# Reshaping a nanobody interface with a Streptomyces ATPase domain

The target is a histidine kinase/HSP90-like ATPase domain-containing protein from Streptomyces.

Target sequence: MLLVVSELVTNVLRHAAHSPVTDVGITVATGQLVVSVADAEPRLPELTDDRMGAGLRMVAELAAGYDGDLSAEPAVDHDGKVVLVRFQIPS

Starting nanobody, numbered sequentially along the chain: QVQLQESGGGLVQAGGSLRLSCAASGNTFSIDIMGWYRQAPGKEREFVAGIRGVRTSYADSVKGRFTISRDNAKNTVYLQMNSLKPEDTAVYYCAARSSVEFKTYWGQGTQVTVSS

Modelled complex:
């Protein structure tokens, strides 16, 4: 469990984080891991399969392997965005 | 499961002031971040101000004129808008984020119109 979660978080940070990152959130509850990465770029990325950058595509494929997903939304507390990655993890 | 209700919008002359309020109701226990966006006709929605605990952030275009504050007991965020300009005319949207659900909630918006 802990090794899998650590590996998933590491892969999200390696491939989904864009400089400058302003915050990272990690939550594990009821069989789900959620990783959120906030930065100072307010433009949302293209998340369609044929328009997605290589890093985000790798994260999306990783999440899909755990019956999860990838999304992006405007930040609330600053001018920027948040990328959210969800993994369904058997507990 | 969180509802946001904005109030305080309206018509005001340039140089005037308005105070917007946004009350969060429902399952508000985990609301840790609140903020304001605005959208003028023909433009993209843009960040105005945000608050997380004691930390505040402002768009450059409103620094020194707008002040965000929050009453945690009421789960209400305020935007004091001073020295209003015609370019501040927009629909102002409240946003709140739940740290438990990892979800952002948006209000319906309130119109602010600044006449010259």
């Amino acid at each position: 469990m802990l090794l899998v979660v650590s590996e998933l978080v590491t892969n999200v940070l390696r491939h989904a984080a864009h400089s400058p990152v302003t915050d990272v959130g990690i939550t594990v509850a009821t069989g789900q891991l959620v990783v959120s990465v906030a930065d100072a770029e307010p433009r949302l990325p293209e998340l369609t399969d044929d328009r997605m950058g290589a890093g985000l595509r790798m994260v999306a494929e990783l999440a899909a392997g755990y019956d999860g997903d990838l999304s992006a939304e405007p930040a609330v507390d600053h001018d920027g965005k948040v990328v959210l990655v969800r993994f369904q993890i058997p507990s | 499961q969180v509802q946001l209700q904005e109030s305080g919008g309206g018509l005001v002359q340039a140089g005037g002031s308005l105070r917007l309020s946004c009350a969060a109701s429902g399952n508000t226990f985990s609301i840790d971040i609140m903020g304001w966006y605005r959208q003028a006709p023909g433009k993209e929605r843009e960040f105005v101000a945000g608050i997380r605990g004691v930390r505040t952030s402002y768009a450059d275009s409103v620094k020194g004129r707008f002040t965000i504050s929050r009453d945690n007991a009421k789960n209400t965020v305020y935007l004091q808008m001073n020295s209003l300009k015609p370019e501040d005319t927009a629909v102002y949207y409240c946003a709140a984020r739940s740290s438990v659900e990892f979800k952002t909630y948006w209000g319906q918006g309130t119109q602010v119109t600044v006449s010259s």

All structures and binding outcomes here are computed predictions, not measurements.

## The CDRs around the target's Val76 loop

Candidate 1 combines p.Ser57Ala in CDR2 with p.Arg97Glu in CDR3. Binder Ser57 rests against target His78, while binder Arg97 grazes target Val76, Val82 and Leu84. The prediction is a large regression from the parent sequence, meaning the best design so far. No reliable binding pose emerges. Reversing a charge near an acidic target surface may be responsible, though the two effects cannot be separated.

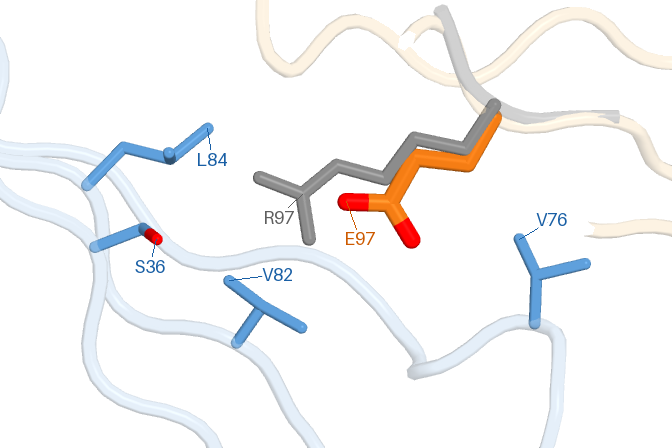
The p.Arg97Glu site, with the old side chain gray, the new one orange, and target Ser36, Val76, Val82 and Leu84 blue. Each close-up shows one of several predicted models, with close polar atoms joined by dashes; a bond that most other predictions lack is treated as absent in the text.

Candidate 2 carries p.Gly50Asn and p.Thr104Asp. In CDR2, Gly50 brushes target Val76 and Asp77; in CDR3, Thr104 hydrogen-bonds to target Glu73 and leans on Val76. The pair is predicted to be strongly detrimental to binding, and the nanobody's placement becomes uncertain. Aspartate plausibly turns a hydrogen bond with Glu73 into repulsion.

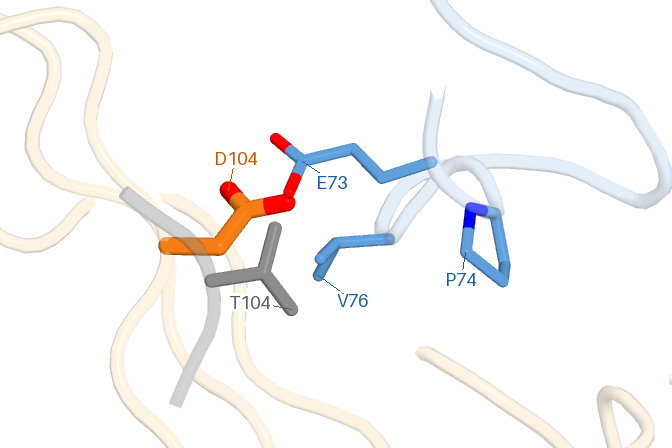
The p.Thr104Asp site beside target Glu73, Pro74 and Val76.

Candidate 3 pairs p.Gly50Asp with p.Ala96Val in CDR3. Both original residues lightly touch target Val76, and Gly50 also borders target Asp77. Against the parent sequence, modelled binding is far worse, with no dependable pose. Space may be tight here, and Asp50 would also bring negative charge toward Asp77.

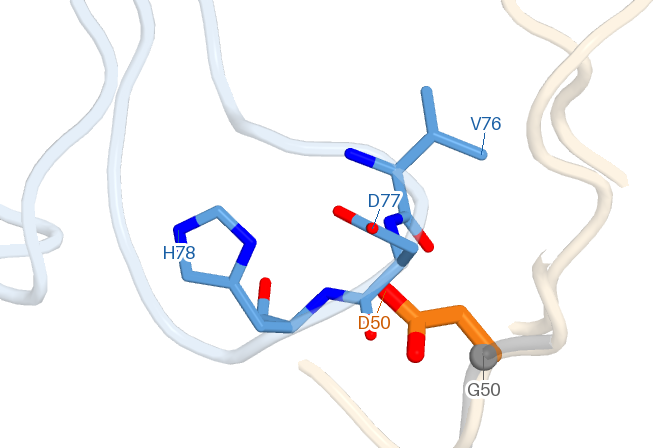
The p.Gly50Asp substitution laid onto the parent's pose, near target Val76, Asp77 and His78.

Candidate 4 joins p.Gly35Arg in CDR1 to p.Ala96Val, enlarging two small residues that just reach target Val76. Its affinity is estimated to be far lower than that of the parent sequence. The complex has no convincing arrangement, perhaps because the added bulk fills space that Val76 needs.

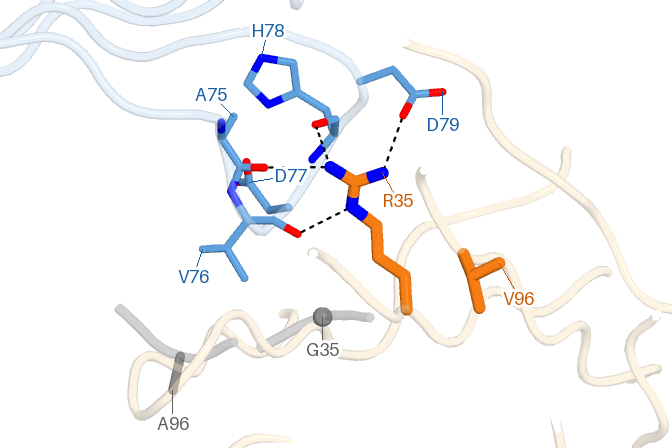
The p.Gly35Arg and p.Ala96Val sites along the target loop from Ala75 to Asp79.

## The target's strands and the neighboring loop

Candidate 5 introduces p.Arg97Gln and p.Phe102Asn in CDR3. Arg97 skims target Val76, Val82 and Leu84; Phe102 lies against target Thr27, Val34 and Leu84 and makes a backbone hydrogen bond to Arg86. The computed result is a regression from the parent sequence. Gln97 now presses on Val76, while Asn102 keeps the old contacts except Thr27. A small polar amide probably covers this largely hydrophobic patch poorly, although losing the arginine's charge may also matter.

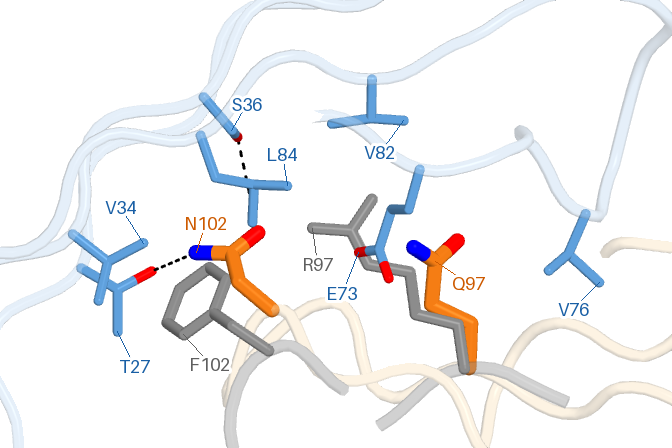
The p.Phe102Asn and p.Arg97Gln sites with target Thr27, Val34, Val76 and Leu84.

Candidate 6 combines p.Gly35Phe and p.Ser57Ala, where the glycine grazes target Val76 and the serine rests on target His78. These substitutions are predicted to harm binding severely, and no trustworthy pose remains. An aromatic ring in place of glycine could crowd out the target loop.

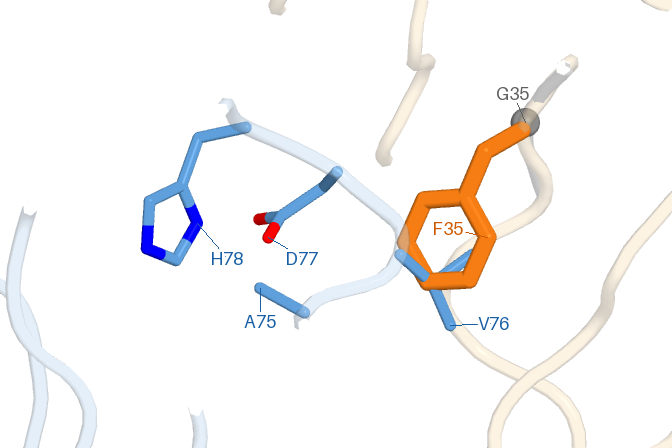
The p.Gly35Phe substitution overlaid on the parent's pose, beside target Ala75 through His78.

Candidate 7 carries p.Ile33Thr in CDR1 and p.Gly50Pro. Ile33 sits against target Val76 and Asp77, which Gly50 only brushes. Relative to the parent sequence, predicted binding is much worse. New contacts cannot be assigned reliably, but threonine offers less nonpolar surface and proline may distort the binder's backbone.

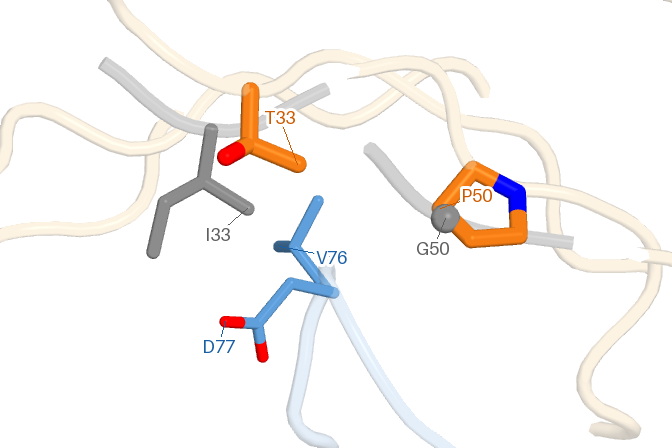
The p.Ile33Thr and p.Gly50Pro sites facing target Val76 and Asp77.

Candidate 8 makes p.Ile33Arg and p.Phe102Leu. Ile33 contacts target Val76 and Asp77; Phe102 covers target Thr27, Val34 and Leu84, with a backbone hydrogen bond to Arg86. Affinity is estimated to be higher than that of the parent sequence, and both substitutions carry forward. Arg33 preserves the loop contacts and adds a salt bridge to target Asp23, while Leu102 retains only Thr27 and Val34. The new charge pair is a plausible source of the gain, but neither substitution is tested alone.

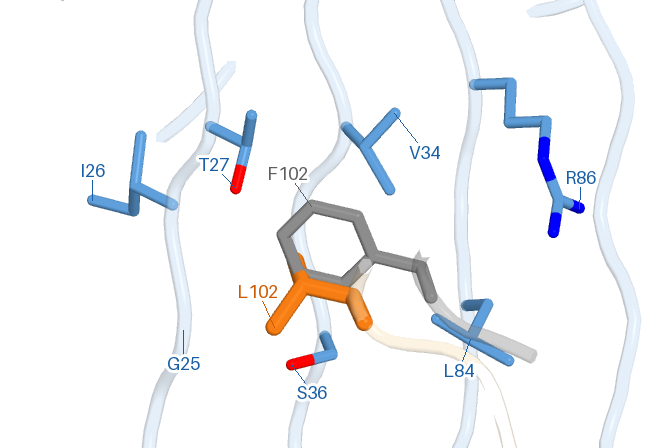
The p.Phe102Leu site with target Thr27, Val34, Leu84 and Arg86.

Candidate 9 applies p.Gly35Ala and p.Ala96Ser, both at positions in faint contact with target Val76. The prediction is a steep regression from the new parent sequence. Binder Ala35 and framework Tyr37 now pack against Val76, while Ser96 still just reaches it. These contacts do not explain the loss.

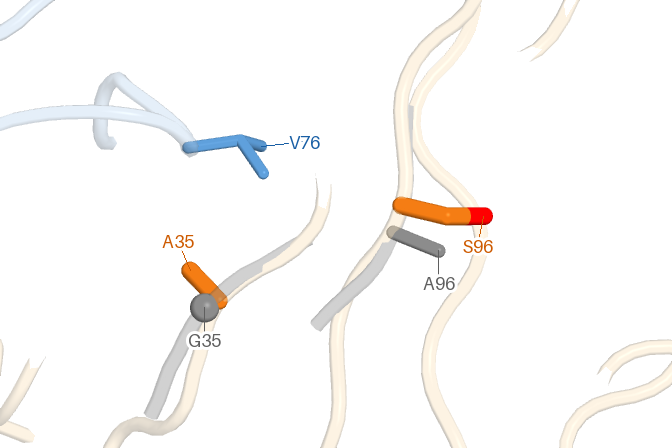
The p.Gly35Ala and p.Ala96Ser sites around target Val76.

Candidate 10 pairs p.Arg33Tyr with p.Ala96Ile. Arg33 forms a salt bridge with target Asp23 and lies along Val76 and Asp77, while binder Ala96 skims Val76. The combination is expected to be highly detrimental to binding, and it yields no credible pose. Tyrosine cannot supply the salt bridge, and isoleucine may be too bulky at position 96.

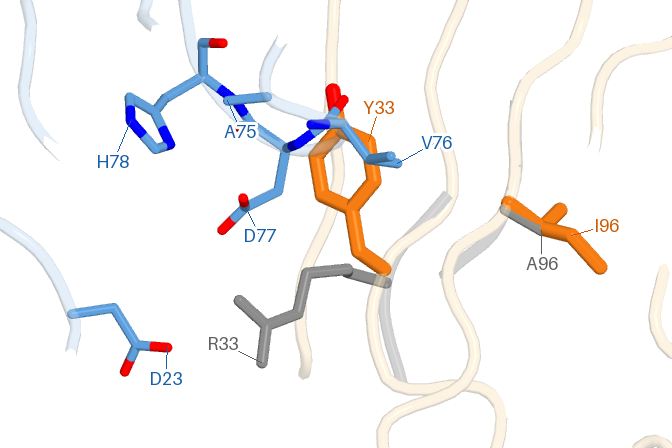
The p.Arg33Tyr and p.Ala96Ile substitutions placed on the parent's pose, near target Asp23, Val76 and Asp77.

Candidate 11 introduces p.Gly35Asp and p.Leu102Ala. Gly35 borders target Val76, and Leu102 covers target Thr27 and Val34. Compared with the parent sequence, computed binding is far worse, and the pose is unresolved. Likely costs include placing a charge beside a valine and withdrawing hydrophobic cover from the strands.

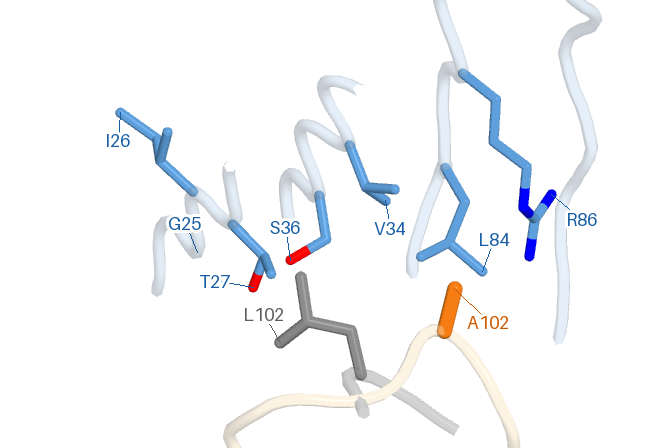
The p.Leu102Ala substitution overlaid on the parent's pose, with target Thr27, Val34 and Leu84.

Candidate 12 combines p.Ser57Ala with p.Glu101Leu in CDR3. Ser57 rests on target His78, whereas Glu101 has no persistent target contact. Estimated affinity exceeds that of the parent sequence, so both substitutions are kept. Ala57 maintains the His78 contact, and Leu101 lightly touches target Thr27, Ala29, Thr30, Val34 and Arg86. Exchanging an acid for a nonpolar side chain may suit this surface. Since Ala57 is tolerated here, its partner substitutions become the likelier causes of the losses in candidates 1 and 6.

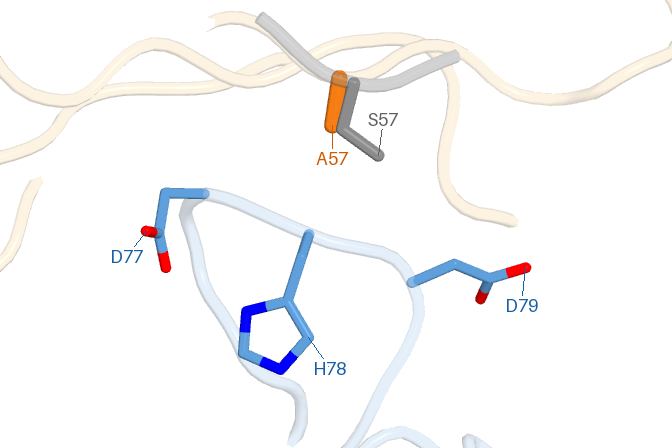
The p.Ser57Ala site beside target Asp77, His78 and Asp79.

Candidate 13 carries p.Gly50Arg and p.Leu102Ile. Gly50 brushes target Val76 and Asp77; in this parent, Leu102 lies across target Gly25, Ile26, Thr27 and Val34. The modelled outcome is a major step back from the parent sequence, without a reliable pose. Even a charge complementary to Asp77 brings no rescue, suggesting that size or backbone geometry governs position 50. Isoleucine's different branching could also contribute.

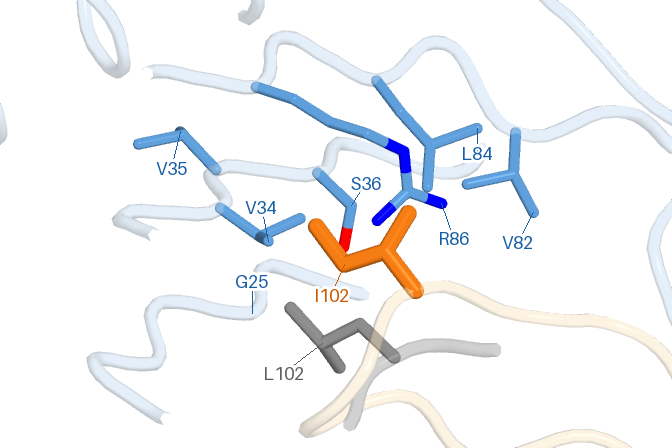
The p.Leu102Ile substitution laid onto the parent's pose, near target Gly25, Val34, Leu84 and Arg86.

## CDR3 and the target's Glu73

Candidate 14 makes p.Ser98Asp and p.Thr104Ile. Ser98 has no lasting target contact, while Thr104 hydrogen-bonds to target Glu73 and leans on Val76. The pair is predicted to benefit binding and joins the parent sequence. Asp98 still lacks a steady partner, and Ile104 packs against Glu73 and Val76. Binder Tyr37 moves its hydrogen bond from the backbone of target Ala75 to that of Val76, which it now also packs against. Binder Arg97 gains a hydrogen bond to the backbone of target Pro74, though it and Arg33 lose their packing on Val76. The loop may be seated better, but the credit cannot be divided between the substitutions.

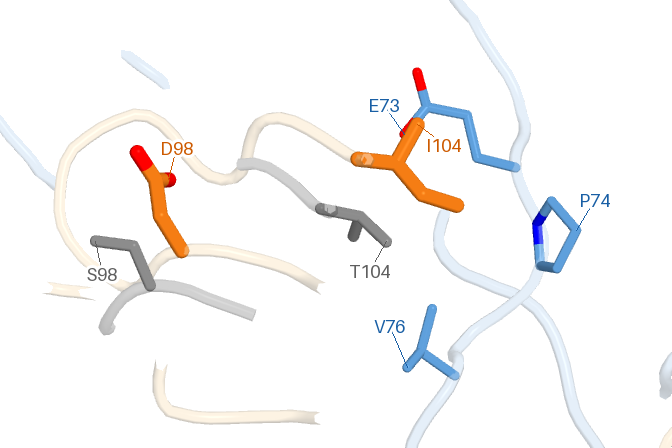
The p.Thr104Ile and p.Ser98Asp sites with target Glu73, Pro74 and Val76.

Candidate 15 combines p.Ile51Val in CDR2 with p.Ile104Asp. Ile51 grazes target Asp77, and Ile104 contacts target Glu73 and Val76. Set against the parent sequence, predicted binding is far worse. Val51 keeps its light contact and Asp104 still meets Val76, but its negative charge sits close to Glu73. Binder Arg97 loses a salt bridge to Glu73 and hydrogen-bonds to target Ser36, while binder Tyr37 shifts back to target Ala75. Repulsion is the likely cause, consistent with candidate 2.

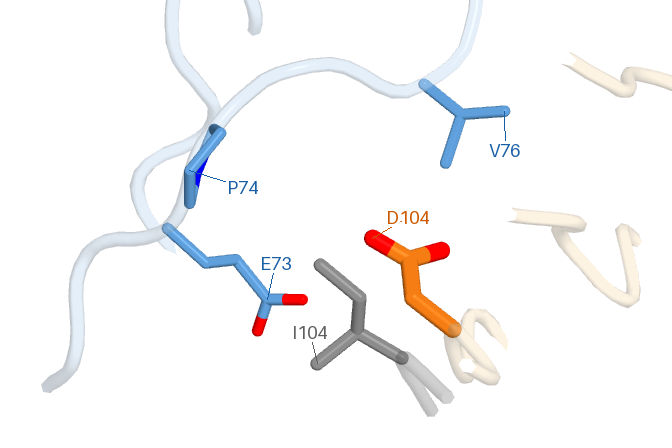
The p.Ile104Asp site next to target Glu73, Pro74 and Val76.

Candidate 16 pairs p.Ala57Asn with the reversion p.Ile104Thr. Ala57 rests on target His78, and Ile104 on target Glu73 and Val76. Affinity is estimated to be lower than that of the parent sequence. Asn57 adds a hydrogen bond to the backbone of target Asp77, and Thr104 regains its bond to Glu73. However, binder Tyr37 switches from target Val76 to Ala75, and binder Arg97 trades its bond to target Pro74 for one to Ser36. The arrangement seen with Ile104 may be worth more than extra hydrogen bonds, which must compete with water.

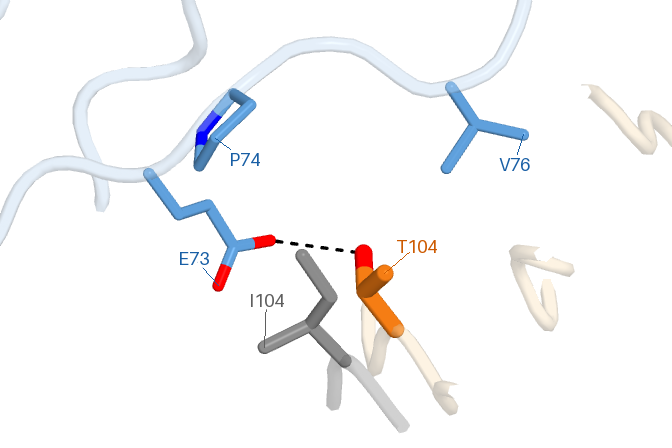
The p.Ile104Thr site facing target Glu73, Pro74 and Val76.

Candidate 17 introduces p.Gly35Phe and p.Arg97Trp. Gly35 just reaches target Val76, while Arg97 forms a salt bridge with target Glu73 and hydrogen-bonds to the Pro74 backbone. The prediction is a large regression from the parent sequence, with no dependable placement. Both aromatic side chains could obstruct the loop, and tryptophan cannot replace the arginine's charge.

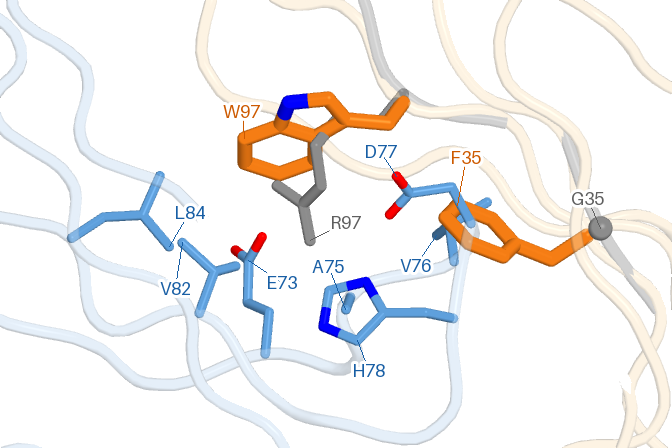
The p.Arg97Trp and p.Gly35Phe substitutions overlaid on the parent's pose, near target Glu73, Val76, Val82 and Leu84.

## The whole interface

Candidate 14 is the best design overall, carrying p.Ile33Arg, p.Ser57Ala, p.Ser98Asp, p.Glu101Leu, p.Phe102Leu and p.Thr104Ile. It is predicted to bind far better than the starting nanobody, through a confidently modelled interface.

Final sequence: QVQLQESGGGLVQAGGSLRLSCAASGNTFSIDRMGWYRQAPGKEREFVAGIRGVRTAYADSVKGRFTISRDNAKNTVYLQMNSLKPEDTAVYYCAARDSVLLKIYWGQGTQVTVSS

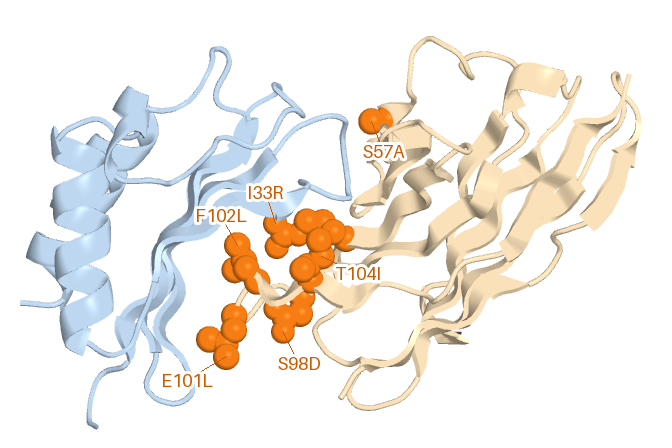
The final complex, with the target pale blue, the binder pale orange and side chains that differ from the start as orange spheres.

The predictions favor a binder that surrounds the target's Pro74 to Asp79 stretch with aromatic and nonpolar side chains. Framework Tyr37 and Trp106 meet target Pro74; binder Tyr37, Ala95 and Ile104 enclose target Val76; and framework Phe47 covers target Asp77 through Asp79. Alanine at binder position 57 suffices against target His78.

They also favor positive charge opposite the target's acids: binder Arg52 pairs with Asp23, and binder Arg97 with Glu73. Binder Arg33 lies against target Asp77, although its earlier salt bridge is absent from the final model. Along the strands, the preference is for nonpolar CDR3 residues. Leu101 meets target Ala29 and Gln32, Leu102 meets target Leu84, and both make backbone hydrogen bonds to target Arg86, as binder Val100 does to target Thr27.

The predictions argue against aspartate at binder position 104, small or polar residues at 102, and replacing Arg97. They also favor leaving binder Gly35, Gly50 and Ala96 alone. Every candidate that alters one is predicted to bind far worse, though always alongside a second substitution, suggesting that these small residues leave the room the target loop needs.